How a 63-residue minibinder meets a Paenibacillus substrate-binding protein, one variant at a time

The surface in question is a shallow, mostly nonpolar patch with a polar loop through its middle and a lysine toward either side. It belongs to an ABC transporter substrate-binding protein from Paenibacillus, of a family that captures ligands for import; the chain used may be a single domain.

Target sequence: MTKFGEMLGQEDAAKKAIDKFTATFTQAKDQLKGVEGTVAYAQVREKTMWLQGTKYAGHYYEPLGLKPPEQANGDGAELSLEGITKINPDYIFLGYFNYTDKSLPALADEWEKTDVWKSLKAVKANHVYKINGAVAFGYGPISRTYGVNAIVSALKK

Starting binder sequence: SIRDALIELKEKDPFRFIDVIENILYRTGDPGIREEIREYLIDLAQTDPFYAEIAELILEELF

The two are predicted to dock like this:
């Protein structure tokens, strides 16, 4: 949260954006009541997967009433197929990035073909959601408003 | 130009691309810089499906 204040050059515009962001999160927390279990946020890159940690994605946890897996506490970590299996989250958000010459499968596309992936709780329950990670994992209030809207839309379908 | 810098940023550092746009828009008092970014966001909303929704949201909220 302090990052917004540190970026201020025009305090009125930033204040308006922060106020809307706060209202959006409050509404979303209410809308997400009843969602139980752990939620994992993962960056999907060409050859790697990264579990978002609470240090950088914590605004999508406690303020929304959503629970991180224990492995997401802190900085996060590079994620392997074995690692996501040990985590076995109830919900998975796969945040994709725009790689300009990427017609190639993302690493998650390879994982999705395996029986190991198909055995995950989130996969069996159809709780795997693809989102724009280049935006949703941003720090500005408008990026975070976008992220909250995407999370609510996914979880309240 | 600001446009050229933003095109390069999108390629080199997509993690920070939108954050930088928001940061510039909160800090600049220069109407020329704001208008360049506005025009870039309009183009981005029409040409890049990955960023269309966020570009539209920024246009709605900050312009």
């Amino acid at each position: 949260m302090t990052k917004f204040g540190e970026m201020l050059g025009q305090e009125d515009a930033a204040k308006k954006a922060i106020d809307k962001f706060t209202a959006t999160f409050t509404q979303a927390k209410d809308q997400l009541k009843g969602v139980e279990g752990t939620v994992a946020y993962a960056q999907v890159r060409e050859k790697t997967m990264w579990l978002q940690g609470t240090k950088y994605a914590g605004h999508y946890y406690e303020p929304l009433g959503l629970k991180p897996p224990e492995q997401a506490n802190g900085d996060g970590a590079e994620l392997s197929l074995e690692g996501i299996t040990k985590i076995n989250p109830d919900y998975i958000f796969l945040g994709y990035f725009n790689y300009t010459d990427k017609s190639l499968p993302a690493l998650a596309d390879e994982w999705e073909k395996t029986d190991v992936w198909k055995s995950l709780k989130a996969v069996k329950a159809n709780h795997v959601y693809k989102i724009n990670g280049a935006v949703a994992f941003g720090y500005g209030p408008i990026s975070r408003t976008y992220g909250v809207n995407a999370i609510v839309s996914a979880l309240k379908k | 130009s600001i446009r050229d810098a933003l095109i390069e940023l999108k390629e080199k550092d997509p993690f920070r691309f939108i954050d930088v746009i928001e940061n510039i828009l909160y800090r600049t008092g220069d109407p020329g810089i704001r208008e360049e970014i506005r025009e870039y966001l309009i183009d981005l909303a029409q040409t890049d499906p990955f960023y269309a929704e966020i570009a539209e949201l920024i246009l709605e909220e900050l312009f």

On the target, V135, P141, I142 and Y146 supply most of the nonpolar surface, the G138–S143 stretch offers backbone for hydrogen bonds, and K20 and K102 carry positive charge. The starting binder covers this with helix 2 (F15, D19, E22, Y26), the loop before helix 4 (F50, Y51) and helix 4 itself (E53, I54, L57, I58, E61, L62). Helix 1 stays clear of the target. All structures here are computed models, and every verdict on binding comes from a predicted interface score, not from an experiment.

1. F15G + F50E. Introducing this pair into the binder is predicted to raise its affinity for the target. F15, on helix 2, packs on the target's Q43 and F97; G15 has only slight contact there. In the loop, F50 packs on Y96, F97, N98 and N132, whereas E50 forms a salt bridge with K102. The backbone hydrogen bond from position 50 to N132 survives. Pairing an acid with that lysine probably helps, though the two substitutions are not separated. Both carry forward into the baseline.

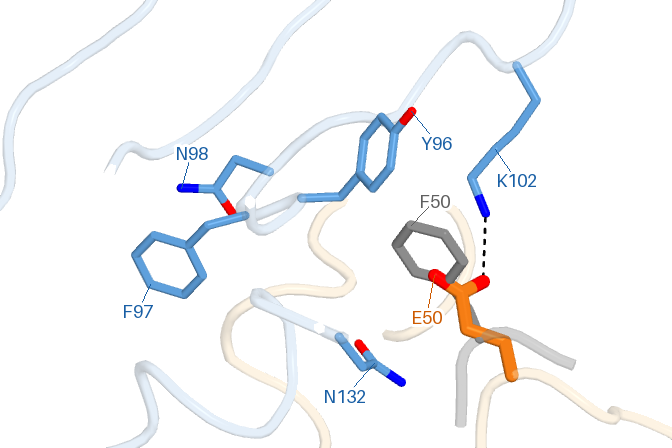
Close-up of F50E near target residues Y96, F97, N98, K102 and N132, with the old side chain gray, the new one orange and the target blue. The close-ups each come from a single predicted structure, whose polar contacts are dashed; the text counts only contacts that most of the models share.

2. Y26R + E39Q + I54A. After these substitutions, the binder is predicted to bind tighter. Y26, near the end of helix 2, packs on A13, A14, A17 and P141 of the target; R26 only grazes A17. On helix 4, I54 packs on V135 and I142, and A54 touches them lightly. Position 39 faces no target residue. Binder residue I18 now packs on V135 and I142, while E22 loses its hydrogen bonds to S143. The smaller A54 may leave room for I18, but the contacts don't settle which substitution matters. All three join the baseline.

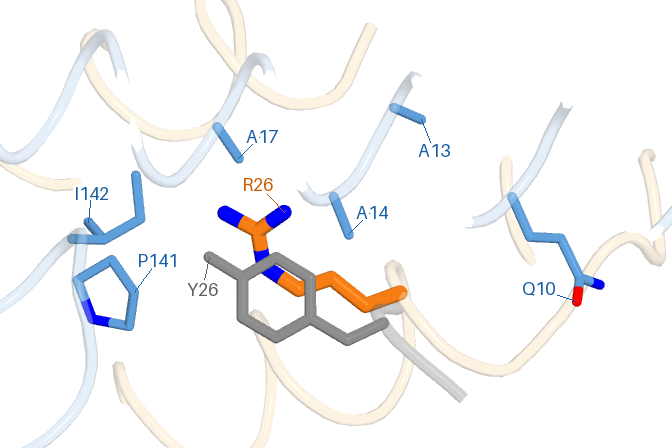
Close-up of Y26R near target residues Q10, A13, A14, A17, P141 and I142.

3. D4R + L6F + E22D + Y51F. The predicted effect of this set on binding is favorable. R4 and F6 sit on helix 1, away from the target. D22 keeps the side-chain hydrogen bond to the backbone of I142 and still packs on I142, but not on P141. F51 keeps the packing on V135 and gives up Y51's hydrogen bond to T100. Elsewhere, R26 now packs on P141 and the E50–K102 salt bridge is steady again. One inference is that a fully nonpolar ring suits V135; the set doesn't isolate it. All four are kept in the baseline.

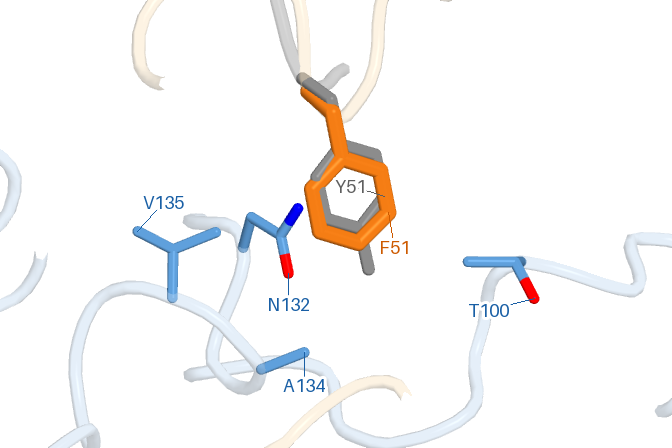
Close-up of Y51F near target residues T100, N132, A134 and V135.

4. P14A + E50L + F51L + A54G. Introducing these four into the binder is predicted to lower its affinity for the target by a large margin. In the baseline, P14 lightly touches A134, E50 pairs with K102, and F51 and A54 pack on V135. The variant has no dependable modelled placement, so its new contacts can't be read. Leucine at 50 has no charge to offer K102, a plausible part of the loss. The baseline stays as it was.

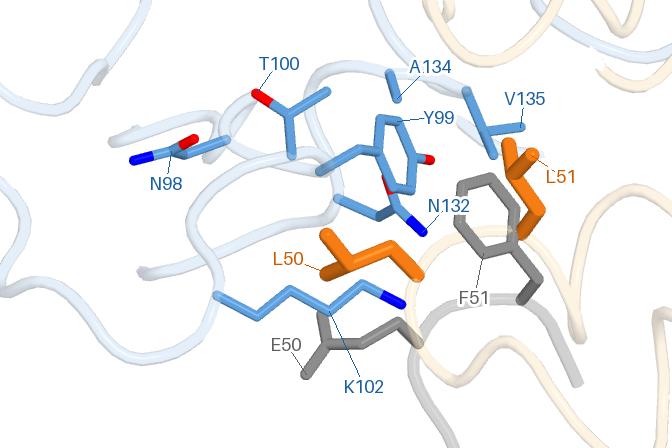
Close-up of E50L and F51L near target residues N98, Y99, T100, K102, N132, A134 and V135.

5. F51W + E61D. After this pair, the binder is predicted to bind far more loosely. W51 packs on N132 and A134 as well as V135, so it touches more of the target than F51 does. On helix 4, D61 keeps the salt bridge with K20 and the packing on I142 but no longer packs on K20. Meanwhile D19 stops packing on G138 and Y139, and D22 loses its hydrogen bond to the backbone of I142. Tryptophan's extra bulk may disturb the fit around it. Neither substitution is kept.

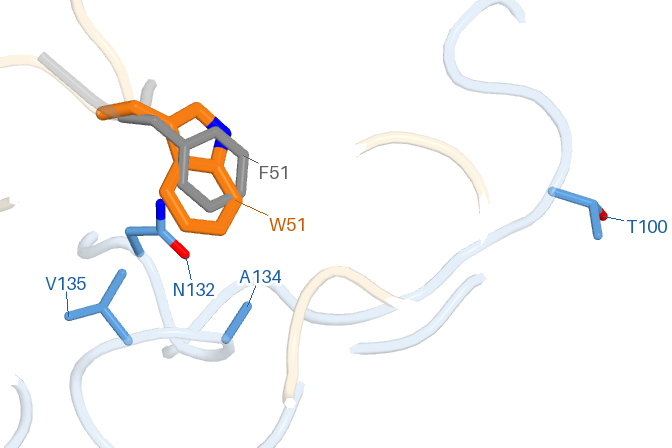
Close-up of F51W near target residues T100, N132, A134 and V135.

6. P14F + R26T + F51Y. The predicted effect of this trio on binding is strongly detrimental. The baseline's R26 packs on P141, F51 packs on V135, and P14 makes slight contact with A134. No trustworthy arrangement of the variant emerges, so what replaces those contacts is unknown. Threonine is much shorter than arginine and may not cover P141 as well. The baseline is unchanged.

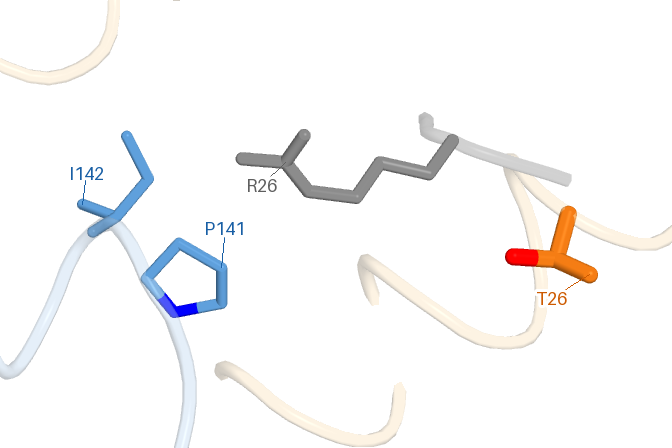
Close-up of R26T, laid onto the earlier design's pose, near target residues P141 and I142.

7. P14L + D22N + L57Y + E61Q. Introducing this set into the binder is predicted to lower its affinity for the target sharply. At stake are D22's hydrogen bond to the backbone of I142, L57's packing on T145 and Y146, and E61's salt bridge with K20. The model gives no reliable view of the new side chains. Glutamine is neutral, so losing the charge opposite K20 is one likely cost among four changes. The baseline holds.

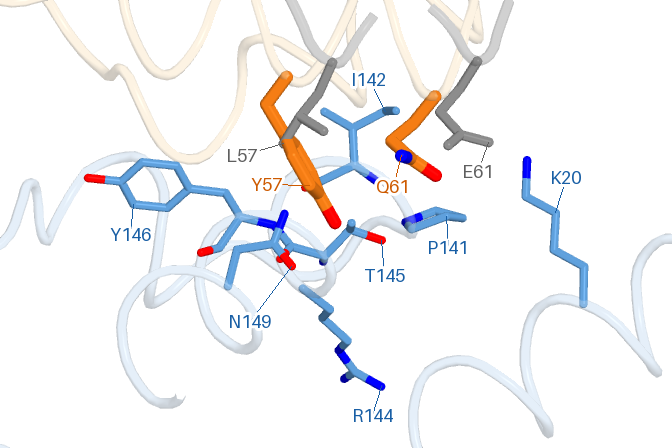
Close-up of L57Y and E61Q, laid onto the earlier design's pose, near target residues K20, P141, I142, R144, T145, Y146 and N149.

8. E50Q + E53A + L57I. After these substitutions, the binder is expected to bind much more loosely. Q50 gains a side-chain hydrogen bond to the backbone of F97 and packs on Y99, but the salt bridge with K102 is gone. A53 still packs on Y146, and I57 adds I142 to its contacts with T145 and Y146. D22's hydrogen bond to I142 and R26's packing on P141 also disappear. The missing charge at 50 is a reasonable suspect, since the new contacts don't make up for it. The baseline remains in place.

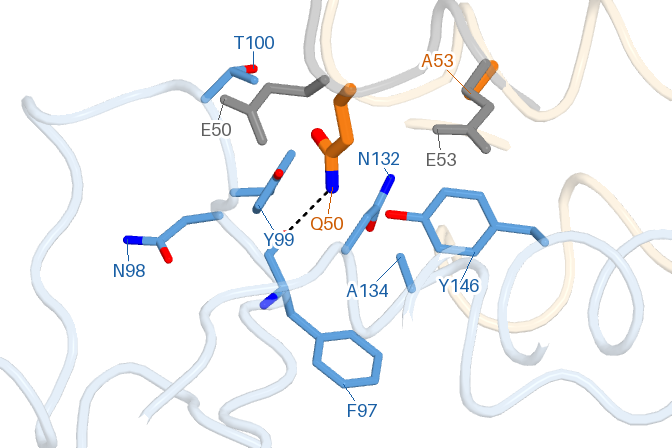
Close-up of E50Q and E53A near target residues F97, N98, Y99, T100, N132, A134 and Y146.

9. D22L + R26Q + E50N. The predicted effect of this trio on binding is heavily detrimental. The baseline uses D22 to hydrogen-bond the backbone of I142, R26 to pack on P141 and E50 to pair with K102. The variant's position on the target is too uncertain to list replacements. Leucine's side chain cannot form hydrogen bonds, so D22's link to I142 has no substitute there. None of the three is carried forward.

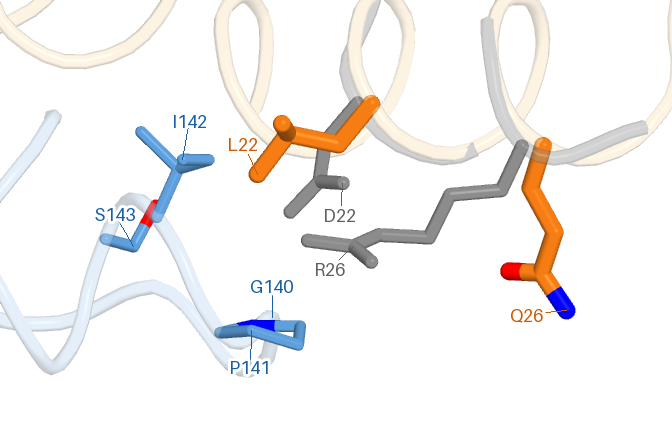
Close-up of D22L and R26Q, laid onto the earlier design's pose, near target residues G140, P141, I142 and S143.

10. E11R + Q46R. Introducing this pair into the binder is predicted to keep its affinity for the target about the same. E11 is on helix 1 and Q46 on helix 3, and neither the old nor the new side chains reach the target steadily. Even a charge reversal probably matters little at that distance. With no clear gain, the baseline stays.

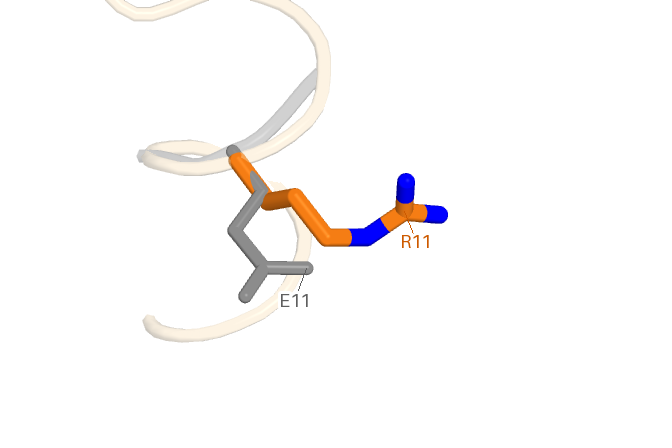
Close-up of E11R, where no target residue is close enough to be drawn.

11. E50F + F51Y + A54I + L57M. After these four, the binder is predicted to bind far more loosely. F50 keeps only the backbone hydrogen bond to N132, and Y51 still packs on V135. I54 reaches V135, I142 and Y146, and M57 adds I142 to T145 and Y146. I18, however, loses its packing on V135 and I142. More nonpolar contact from helix 4 doesn't rescue the variant; the lost salt bridge with K102 may contribute. The baseline is retained.

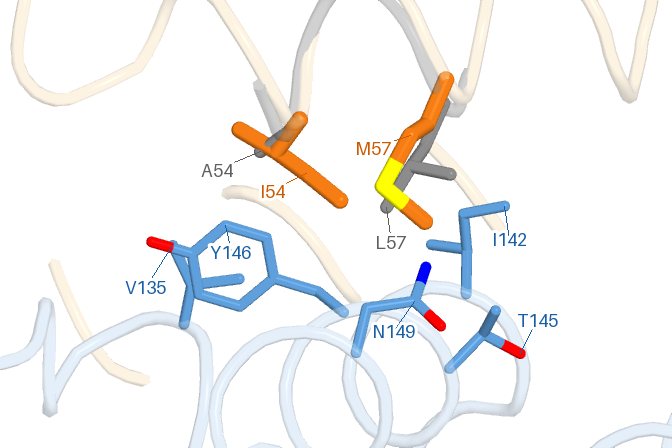
Close-up of L57M and A54I near target residues V135, I142, T145, Y146 and N149.

12. A5Y + E11R. The predicted effect of this pair on binding is neutral. Both positions lie on helix 1, and neither touches the target before or after. L57 picks up packing on I142, with no clear benefit. As the changed side chains lie off the interface, little effect is unsurprising. The baseline doesn't move.

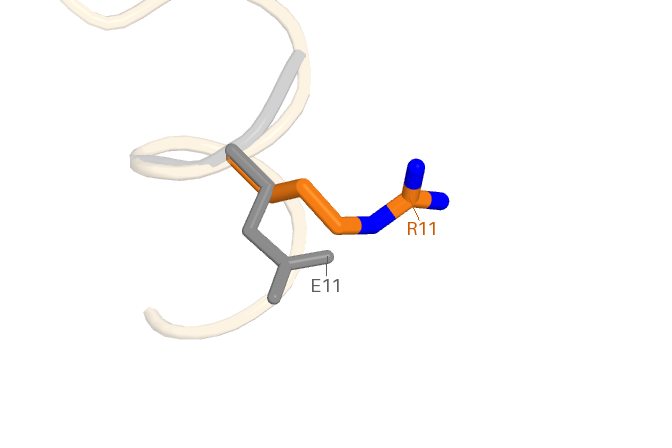
Close-up of E11R, with the old binder laid onto the new pose and no target residue close enough to be drawn.

13. F51K + E61W. Introducing this pair into the binder is predicted to lower its affinity for the target greatly. F51 packs on V135, and E61 packs on K20 and I142 while holding the salt bridge with K20. The variant can't be placed well enough to read its contacts. Tryptophan carries no charge to pair with K20, which may explain part of the drop. Both substitutions are left out.

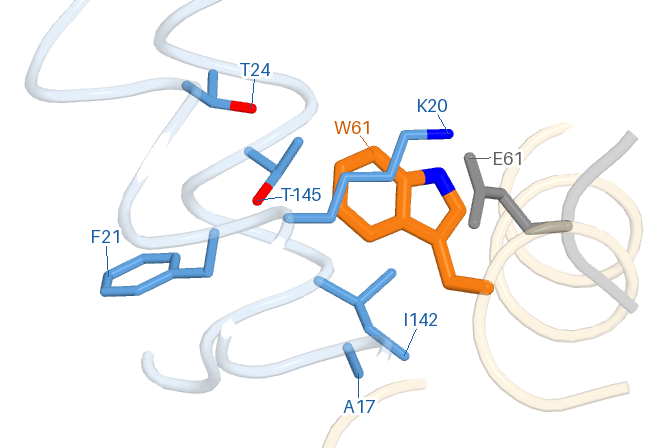
Close-up of E61W near target residues A17, K20, F21, T24, I142 and T145.

14. F51L + A54G. After this pair, the binder is expected to bind far more loosely. L51 lightly touches A134 rather than packing on V135, and G54 only brushes V135 and I142. L57 gains I142, but I18 loses V135 and E50 loses its salt bridge with K102. Two smaller side chains probably leave V135 poorly covered. This pair also appears in variant 4, and here it is predicted to be damaging without the other two changes. The baseline stands.

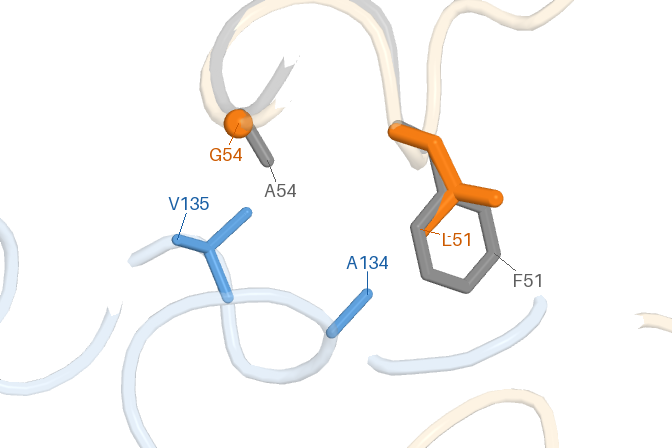
Close-up of F51L and A54G, with the old binder laid onto the new pose, near target residues A134 and V135.

15. R26H + E50D + E53Q + E61H. The predicted effect of this set on binding is severely detrimental. H26 has no steady contact in place of R26's packing on P141. D50 keeps both the salt bridge with K102 and the backbone hydrogen bond to N132, and adds packing on Y99. Q53 still packs on Y146. H61 packs on I142 but loses K20 altogether, and giving up that acid–lysine pair is a likely cost. The baseline is kept.

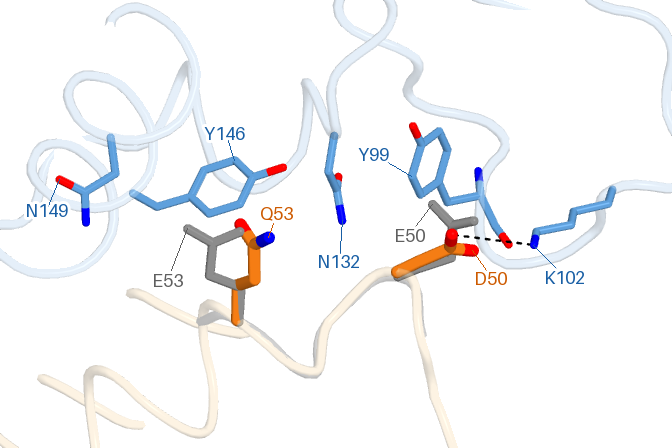
Close-up of E50D and E53Q near target residues Y99, K102, N132, Y146 and N149.

16. P14Q + D19N + I58L. Introducing this trio into the binder is predicted to lower its affinity for the target by a wide margin. D19 is a busy residue: it packs on G138 and Y139 and hydrogen-bonds the backbone of Y139 and G140 and the residue S143. I58 packs on I142. The modelled complex is too unsure to show what follows. Asparagine stays polar but loses the negative charge, which may weaken the role D19 plays. The baseline goes on unaltered.

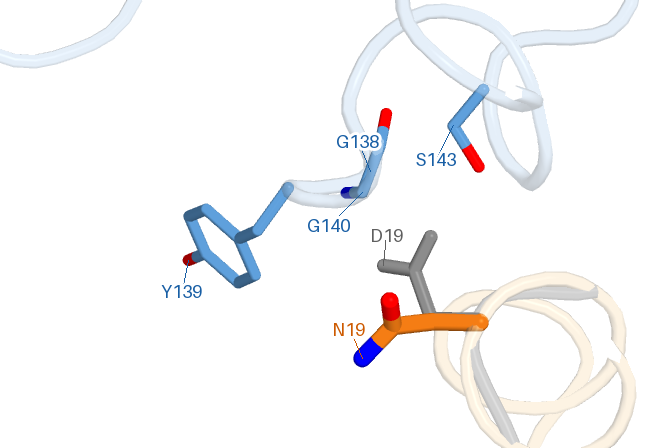
Close-up of D19N, laid onto the earlier design's pose, near target residues G138, Y139, G140 and S143.

17. G15Q + R26Y + F51Y. After these substitutions, the binder is predicted to bind much more loosely. Q15 packs on F97 and hydrogen-bonds the backbone of F137, more than G15 manages. Y26 makes only faint contact with Q10, A13, A17 and P141, and Y51 packs on V135 as F51 does. These contacts don't explain so large a fall. The baseline is not replaced.

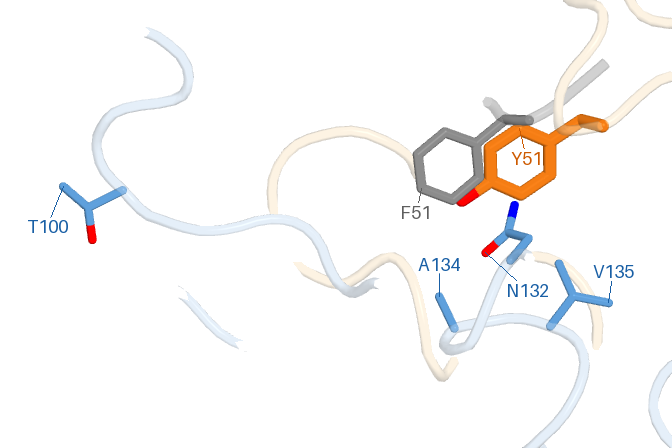
Close-up of F51Y near target residues T100, N132, A134 and V135.

18. E50D + A54I. The predicted effect of this pair on binding is markedly detrimental. E50 holds K102 and N132, and A54 packs on V135. The variant has no settled pose to compare. Isoleucine is bulkier than alanine and may crowd this part of helix 4, though aspartate's shorter side chain could matter too. The baseline remains the design from variant 3.

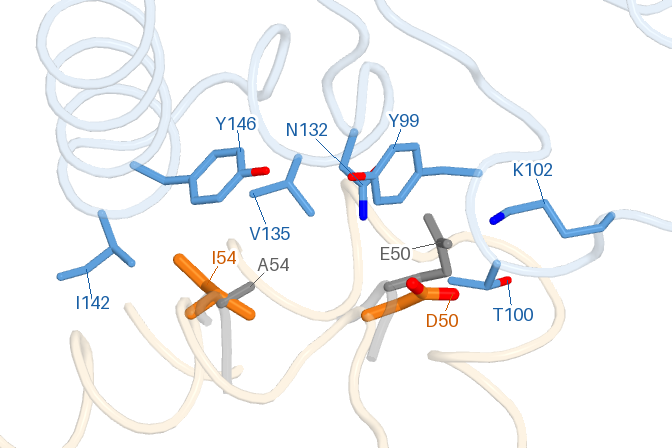
Close-up of E50D and A54I near target residues Y99, T100, K102, N132, V135, I142 and Y146.

That makes the variant 3 design the best overall, predicted to bind far better than the start. It carries D4R, L6F, F15G, E22D, Y26R, E39Q, F50E, Y51F and I54A.

Final binder sequence: SIRRAFIELKEKDPGRFIDVIDNILRRTGDPGIREEIRQYLIDLAQTDPEFAEAAELILEELF

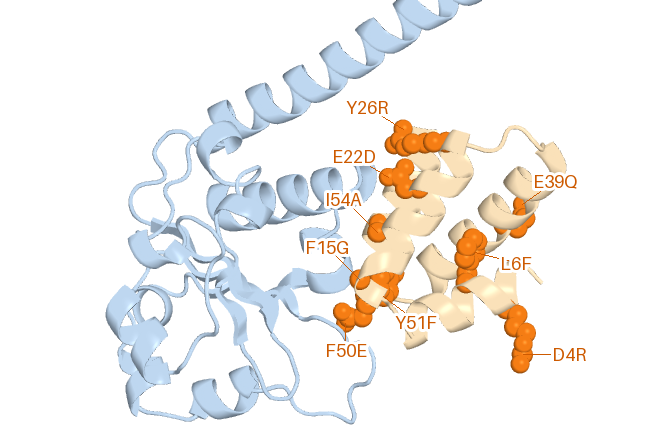
The whole final complex, target pale blue and binder pale orange, with the side chains that differ from the start as orange spheres.

What does this target want from a binder? The predictions favor acids opposite its two lysines: E50 for K102 and E61 for K20. Every replacement tried at either position falls far behind, including aspartate where it keeps the salt bridge, but always alongside other changes. They also favor acids on helix 2, with D19 and D22 hydrogen-bonding the G138–S143 stretch; avoid asparagine at either and leucine at 22, with the same caution.

Over V135, they favor phenylalanine at 51 and a small alanine at 54, beside I18. Leucine at 51 with glycine at 54 is a poor pair, and isoleucine at 54 fares badly in company. L57 and I58 suit the nonpolar ground around I142 and Y146, and their replacements appear only in losing sets. R26 over P141 is preferred to the alternatives tried, for reasons the contacts leave open. Added contact alone is no reliable guide: several variants gain packing and still lose. Positions 5, 11 and 46, away from the interface, tolerate change but offer no clear gain.